A nanobody against a pyridoxamine 5'-phosphate oxidase domain protein

The target was a bacterial pyridoxamine 5'-phosphate oxidase N-terminal domain-containing protein.

Target sequence: MAPGWAWIEKELWCATYEATDKVAQLRKVPYAEYCFCNKDGLHVRIAGGCTISSDNADKLRLYEANAGLKDHIDDPALPEYVVIRLKPESIRLMNPPDLAYQNIKPE

Starting nanobody, numbered sequentially along the chain: EVQLVESGGGLVQTGDSLRLSCAASGSNVDVLPMAWFRQAPGKQRELVARVTASGYTRYADFAKVRFTISRDTAKQTVYLQMSSLRPEDTAVYYCAVDYDLDYYWGQGTQVTVSS

In silico complex, binder last:
């Protein structure tokens, strides 16, 4: 995933385009799991309930928190841009040599 | 599921104009941002111009005066009009779609500008 996320107020905020299939699916079932992988092969899976925000204050806040968004979002006020706000309910770690996830208690 | 086919490249002389075309196919491409990038030998791929579904455009500094991006939503086609071409514009030009903050690329079309 391109750099389009940030931690804000104990939530995972992710930029996306309103017209994507992902947004349509989340409007039906507002639950998601995100997977992050570092260069050493450590996998982090963060799952929880989501809301989709079109609020310009939320959009600007994420835009300012993640400089990489300028490559994809030309103006944070554009209606094409929305924010997924995920409240973590589970966080799992997997180190590839172990081939097993370890649960971490969300804050 | 998304296919991008570039055309219109070729060998031209300094000062010439070229129009590149990109035919896009696939679901939802008409509502996503599209762009032209280029890559010269030994260099990194760089943005030339970008256009959103609503028509908002952004250009690299080198392209602002000499190049124009446009979009025909009905034909699902994106164009790059290049004028006053120079040898340093020699590159493979790639059409791209910005699919959920991740660029998907076409095969590219070669543009070669001789002195």
């Amino acid at each position: 995933m391109a750099p389009g996320w940030a931690w804000i107020e104990k939530e995972l905020w992710c930029a996306t385009y309103e017209a994507t299939d992902k947004v349509a699916q989340l409007r039906k079932v507002p639950y998601a799991e995100y997977c992050f992988c570092n260069k050493d092969g450590l996998h982090v899976r963060i799952a929880g309930g989501c809301t989709i925000s079109s609020d310009n204050a939320d959009k600007l806040r994420l835009y300012e928190a993640n400089a990489g968004l300028k490559d994809h979002i030309d103006d944070p006020a554009l209606p094409e841009y929305v924010v997924i706000r995920l409240k973590p309910e589970s966080i799992r770690l997997m180190n590839p040599p172990d081939l097993a996830y370890q649960n971490i208690k969300p804050e | 599921e998304v296919q991008l086919v570039e055309s219109g490249g070729g060998l031209v002389q300094t000062g010439d104009s070229l129009r590149l075309s990109c035919a896009a196919s696939g679901s939802n491409v008409d509502v996503l941002p599209m762009a032209w990038f280029r890559q010269a030998p030994g260099k990194q791929r760089e943005l030339v111009a970008r256009v959103t579904a609503s028509g908002y455009t952004r250009y690299a500094d080198f392209a602002k005066v000499r190049f124009t991006i446009s979009r025909d939503t009905a034909k699902q086609t994106v164009y790059l009009q290049m004028s006053s071409l120079r040898p340093e514009d020699t590159a493979v030009y790639y059409c791209a779609v910005d699919y959920d903050l991740d660029y998907y690329w076409g095969q590219g079309t070669q543009v070669t500008v001789s002195s």

The structures came from a model, and the effects on binding were predicted from them rather than measured.

We began with R50Y in the binder's CDR2, and predicted binding weakened sharply. Arg50 had hydrogen-bonded to the target's Tyr17 and His72 backbone and formed a salt bridge with its Asp74. With tyrosine, the model found no convincing placement. A stiff, neutral ring probably could not replace arginine's flexible reach and hydrogen bonding.

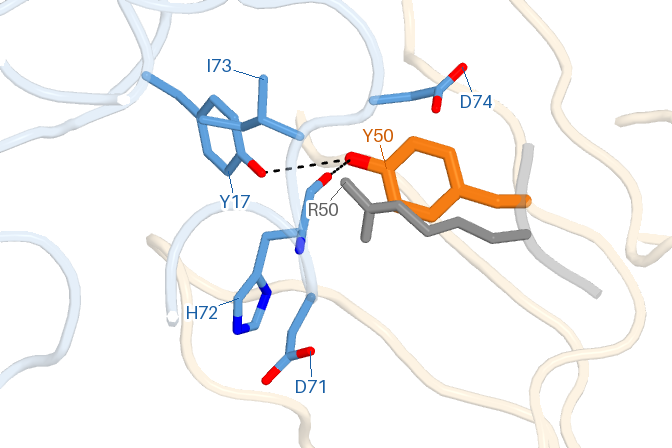
R50Y near target Tyr17, His72 and Asp74, with the old side chain gray, the new one orange and target residues blue. Here and below, any dashes link polar atoms that lie close in one sampled model; some don't hold up in repeat predictions, and the text doesn't count them.

Next we examined D102Y, in CDR3. Computed binding was essentially unaffected. Asp102 had only grazed the target's His72, and the larger tyrosine did no more.

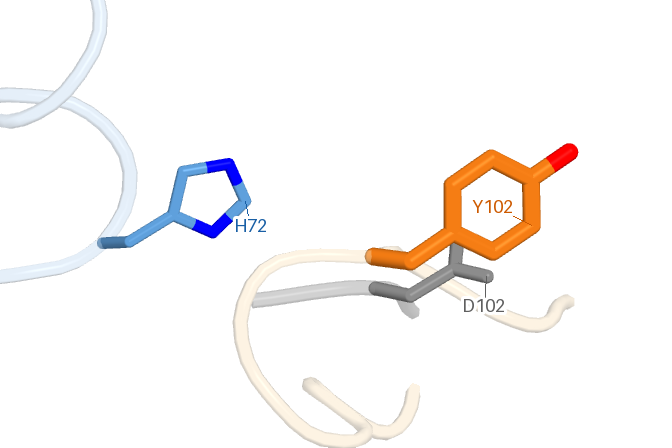
D102Y beside target His72.

For D102G, the prediction was little change in affinity. Glycine, too, merely brushed the target's His72. Since neither adding a ring nor removing the side chain mattered, this position seemed peripheral.

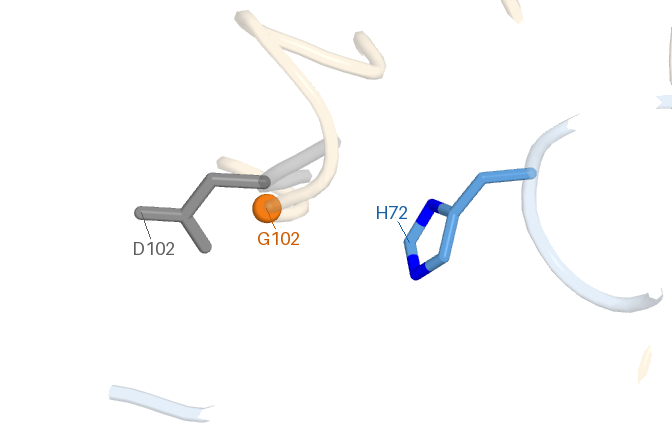
D102G beside target His72.

From what the model said, D98E in CDR3 likely diminished binding greatly. Asp98 had nestled against the target's Tyr17 and His72, hydrogen-bonding to both, whereas the glutamate variant had no reliable pose. The charge was the same, so the extra length was probably at fault.

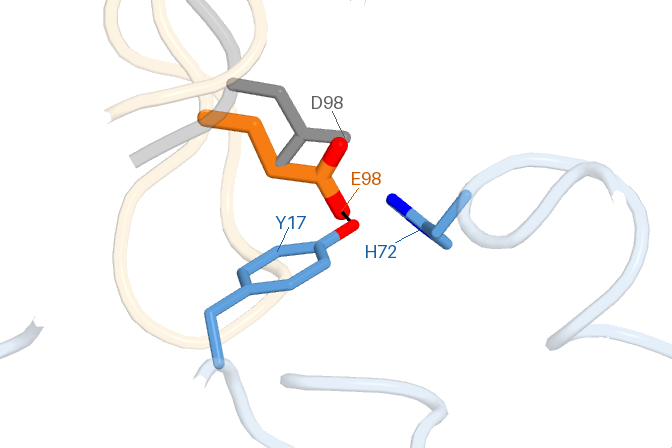
D98E with target Tyr17 and His72.

Once D98T was introduced, the modelled interaction weakened. Threonine kept the hydrogen bond to the target's His72 but let go of Tyr17. The binder's CDR1 gained contacts, while its Arg50, Arg58 and Asp100 lost hydrogen bonds. Aspartate's short carboxylate apparently served both target rings better than a hydroxyl could.

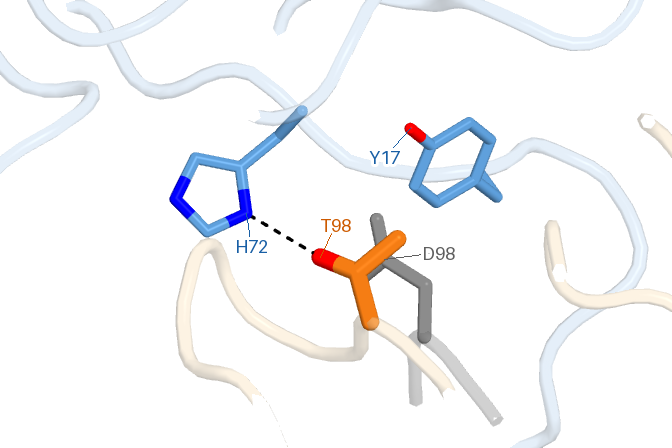
D98T with target Tyr17 and His72.

We then examined L101M, also in CDR3, and predicted binding was enhanced. Leucine had rested on the target's Ala15, Tyr17 and His72. Methionine kept these, reached Gly4, Thr16, Leu69 and Ile73, and hydrogen-bonded to His72 through its own backbone. A longer, unbranched chain presumably filled this largely nonpolar pocket better. The binder's Asn28 also settled against target Thr20 and Asp21. This became the best design so far.

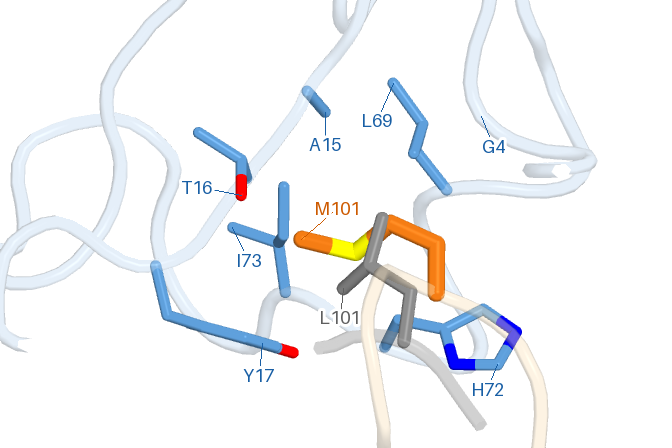
L101M among target Gly4, Ala15, Thr16, Tyr17, Leu69, His72 and Ile73.

For R58D, in CDR2 and on top of Met101, the prediction was a gain of affinity. Arginine had made a salt bridge with the target's Asp74 and a hydrogen bond to its Lys70 backbone. Aspartate gave up both and put negative charge beside Asp74, which should repel. The binder's Arg50 also lost its salt bridge to Asp74, although it gained a hydrogen bond to the Asp71 backbone. Binder Leu32 and Thr52 newly touched target Thr20 and Leu78, respectively. Those shifts may have compensated, but the local contacts did not explain the gain. We carried Asp58 forward with Met101.

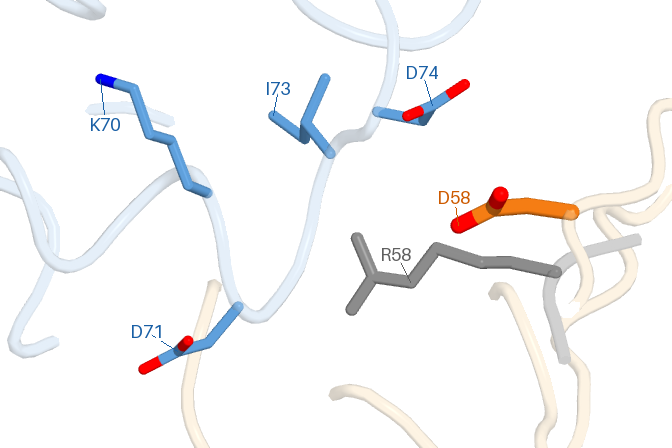
R58D near target Lys70, Asp71, Ile73 and Asp74.

According to the model, P33S in CDR1 likely made binding much weaker than in the best design so far. Proline had lain against the target's Tyr17, and the serine variant could not be positioned with any certainty. The proline ring may have supplied both a nonpolar surface and a firm backbone.

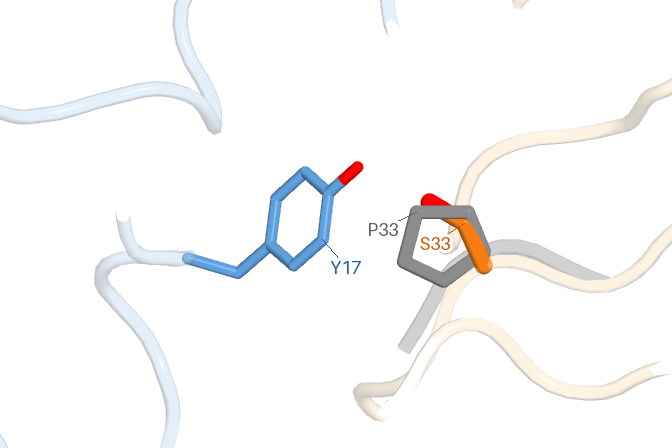
P33S, laid onto the earlier design's pose, beside target Tyr17.

Once Y56F in CDR2 and Y103F in CDR3 were introduced together, the predicted interaction weakened. Phe56 kept tyrosine's contact with the target's Leu78 and added Pro79. Phe103 stayed on target His72 but, lacking a hydroxyl, lost the hydrogen bond to the Asp71 backbone. That was a plausible cost, though neither edit was tested alone.

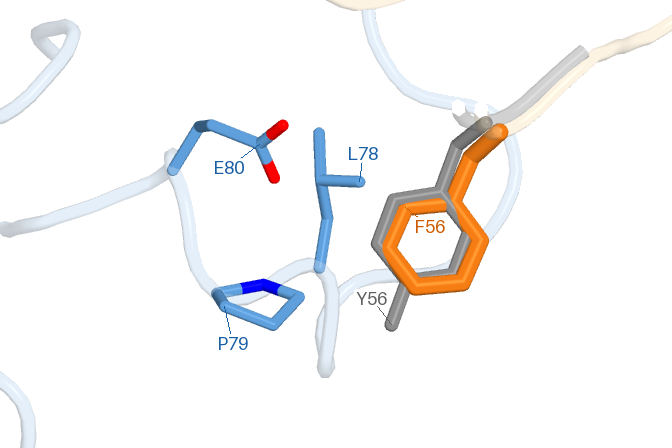
Y56F near target Leu78, Pro79 and Glu80.

We next examined D102N, which left computed binding about where it was. Asp102 by now rested on the target's Pro3. Asparagine kept that contact and added a hydrogen bond to the Met1 backbone, perhaps worth little at a mobile chain end. We kept aspartate.

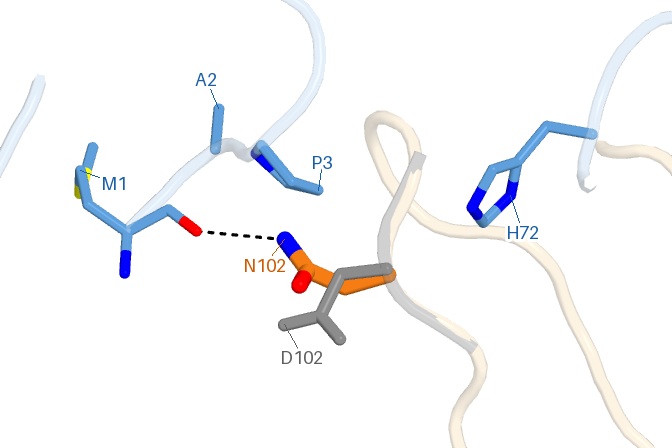
D102N near target Met1, Ala2, Pro3 and His72.

For D100N, in CDR3, the prediction was a large loss of affinity. Asp100 had hydrogen-bonded to the target's Thr16 and formed a salt bridge with its Lys22. Asparagine is nearly the same shape but neutral, and it yielded no dependable complex, suggesting that the charge mattered.

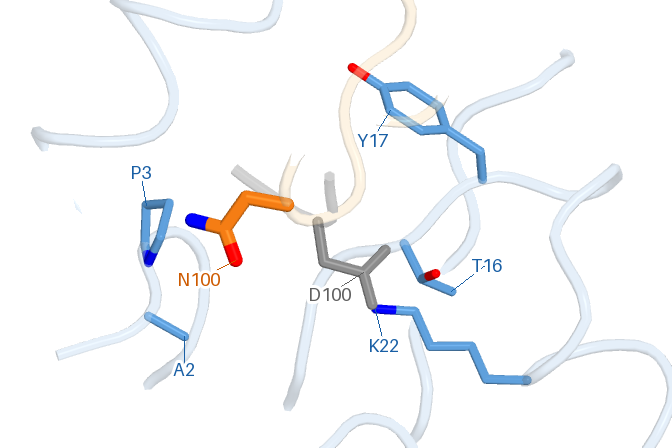
D100N near target Thr16, Tyr17 and Lys22.

From what the model said, T52D in CDR2 likely diminished binding severely. Threonine had touched the target's Leu78 and Glu80 and hydrogen-bonded to the latter. The aspartate variant had no trustworthy pose, plausibly because it traded a hydrogen-bond donor for a charge that repelled Glu80.

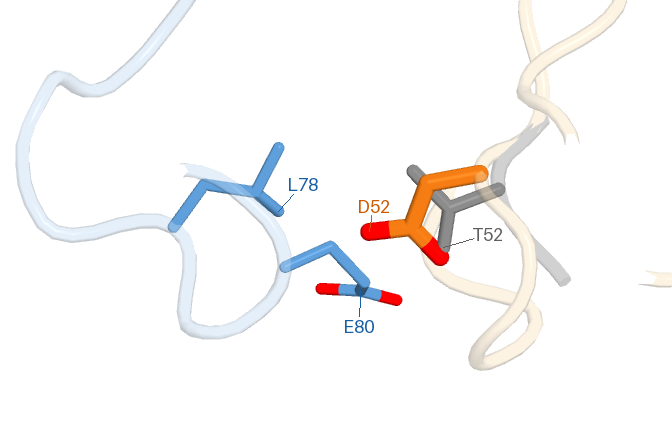
T52D, laid onto the earlier design's pose, near target Leu78 and Glu80.

Once S27K in CDR1 and D102H were introduced, the modelled interaction persisted largely unaltered. Lys27 leaned on the target's Asp21, which serine had only skimmed, but formed no salt bridge. His102 left target Pro3 and just grazed His72. Neither edit was kept.

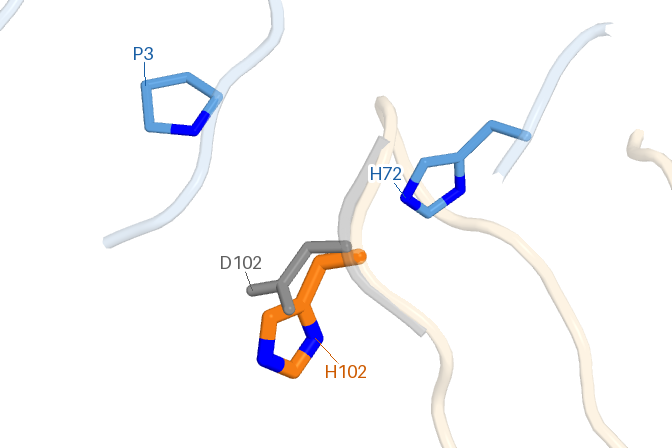
D102H near target Pro3 and His72.

We examined N28V in CDR1 together with D98S, and predicted binding fell steeply. Asn28 had touched the target's Thr20 and Asp21 and hydrogen-bonded to the Asp21 backbone, while valine made no lasting contact. Ser98 preserved the hydrogen bonds to target Tyr17 and His72 but lost aspartate's close packing. Either edit could have been responsible.

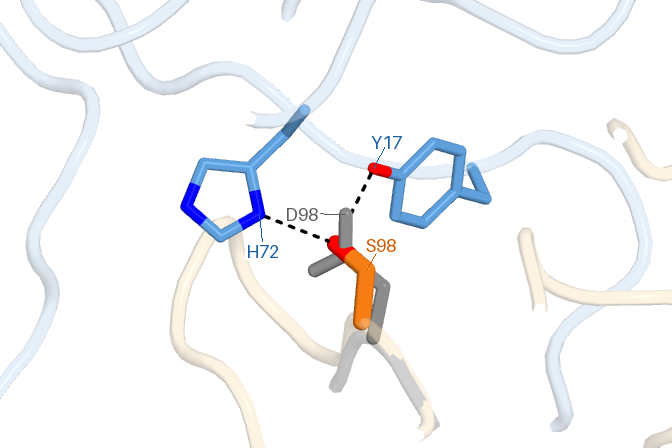
D98S with target Tyr17 and His72.

For P33S combined with Y103F, the prediction was a large drop in affinity. Ser33 scarcely reached the target's Tyr17, Phe103 again lacked the bond to the target's Asp71 backbone, and the binder's Asn28 lost its hold. P33S had been very damaging alone, so this said little about Y103F.

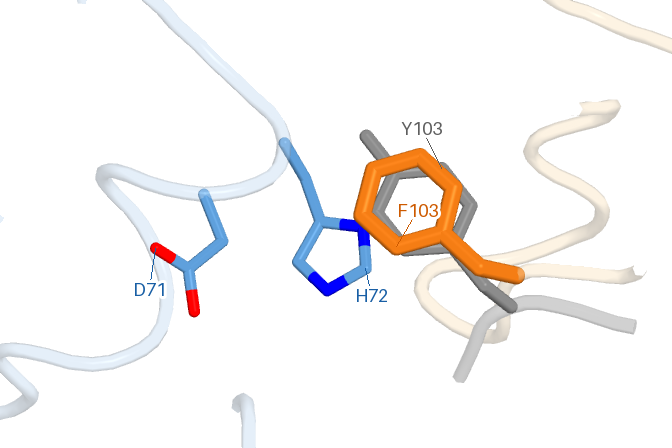
Y103F near target Asp71 and His72.

By the model's account, A53T in CDR2 with D98P likely weakened binding greatly. Ala53 had been only marginally in touch with the target's Glu80, whereas Asp98 had gripped its Tyr17 and His72. No credible pose emerged. Proline's side chain cannot hydrogen-bond, making D98P the likelier cause, though it was not isolated.

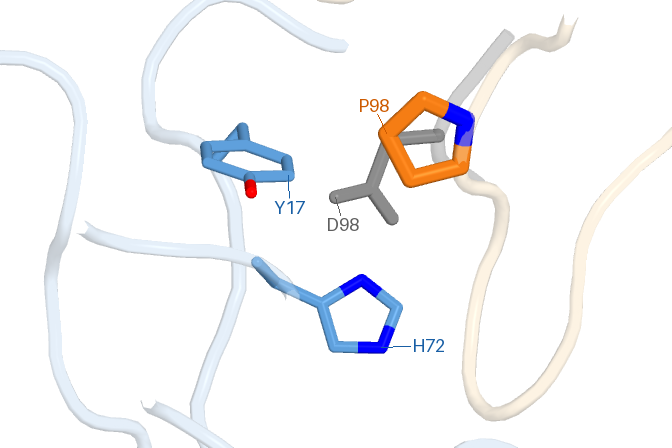
D98P, laid onto the earlier design's pose, with target Tyr17 and His72.

Once S54R and Y56H were introduced in CDR2, the predicted interaction strengthened. Ser54 had hydrogen-bonded to the target's Glu80. Arg54 bonded to it through its own backbone, lay along Pro79 and Glu80, and reached Glu18 to form a salt bridge. His56 retained tyrosine's contact with target Leu78 and added packing and a hydrogen bond to Asp74. Both seemed suited to these acidic loops, and the credit could not be divided. We kept both.

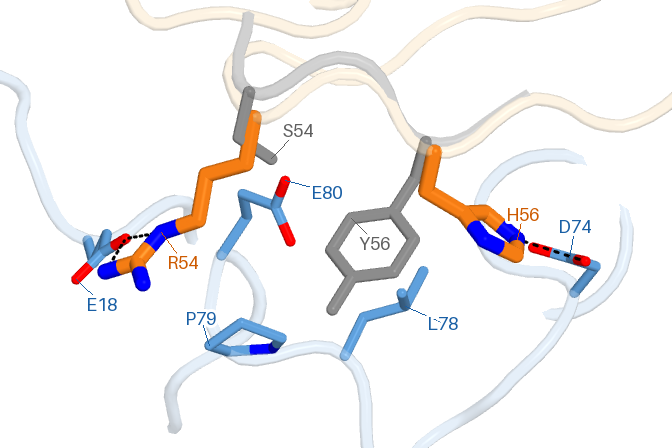
S54R and Y56H among target Glu18, Asp74, Leu78, Pro79 and Glu80.

That variant was the best overall. It carried S54R, Y56H, R58D and L101M, had a confidently modelled interface, and was predicted to bind far better than the start.

Final sequence: EVQLVESGGGLVQTGDSLRLSCAASGSNVDVLPMAWFRQAPGKQRELVARVTARGHTDYADFAKVRFTISRDTAKQTVYLQMSSLRPEDTAVYYCAVDYDMDYYWGQGTQVTVSS

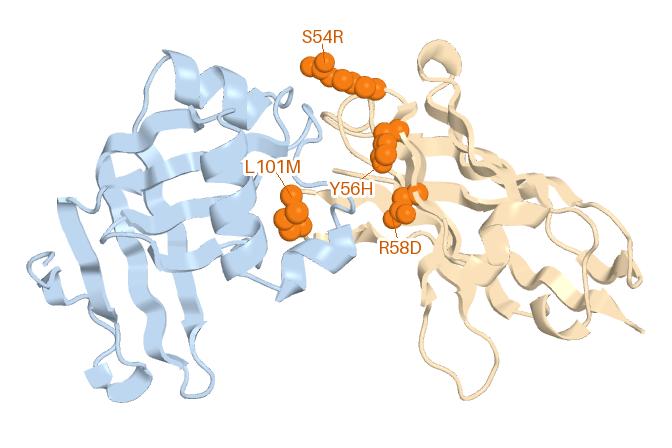
The final complex, with the target pale blue, the binder pale orange and the side chains that differ from the start as orange spheres.

So what did this target want? The predictions favored a close fit around its Tyr17 and His72, with the binder supplying a short carboxylate at 98, proline at 33, arginine at 50 and a long, flexible nonpolar chain at 101. They also favored a negative charge at binder position 100, facing target Lys22. Less certainly, they supported the binder's Asn28 and Tyr103, which hydrogen-bonded to the target's backbone.

Along the target's acidic loops, the predictions favored threonine at binder position 52, with Arg54 and His56 as a pair. Aspartate was preferred to arginine at 58, a warning against judging by charge alone, while 102 tolerated everything tried and gained nothing. The changes to avoid, by these predictions, were replacing Asp98, neutralizing Asp100, swapping Pro33 for serine or Arg50 for tyrosine, and putting an acid at 52 beside the target's Glu80.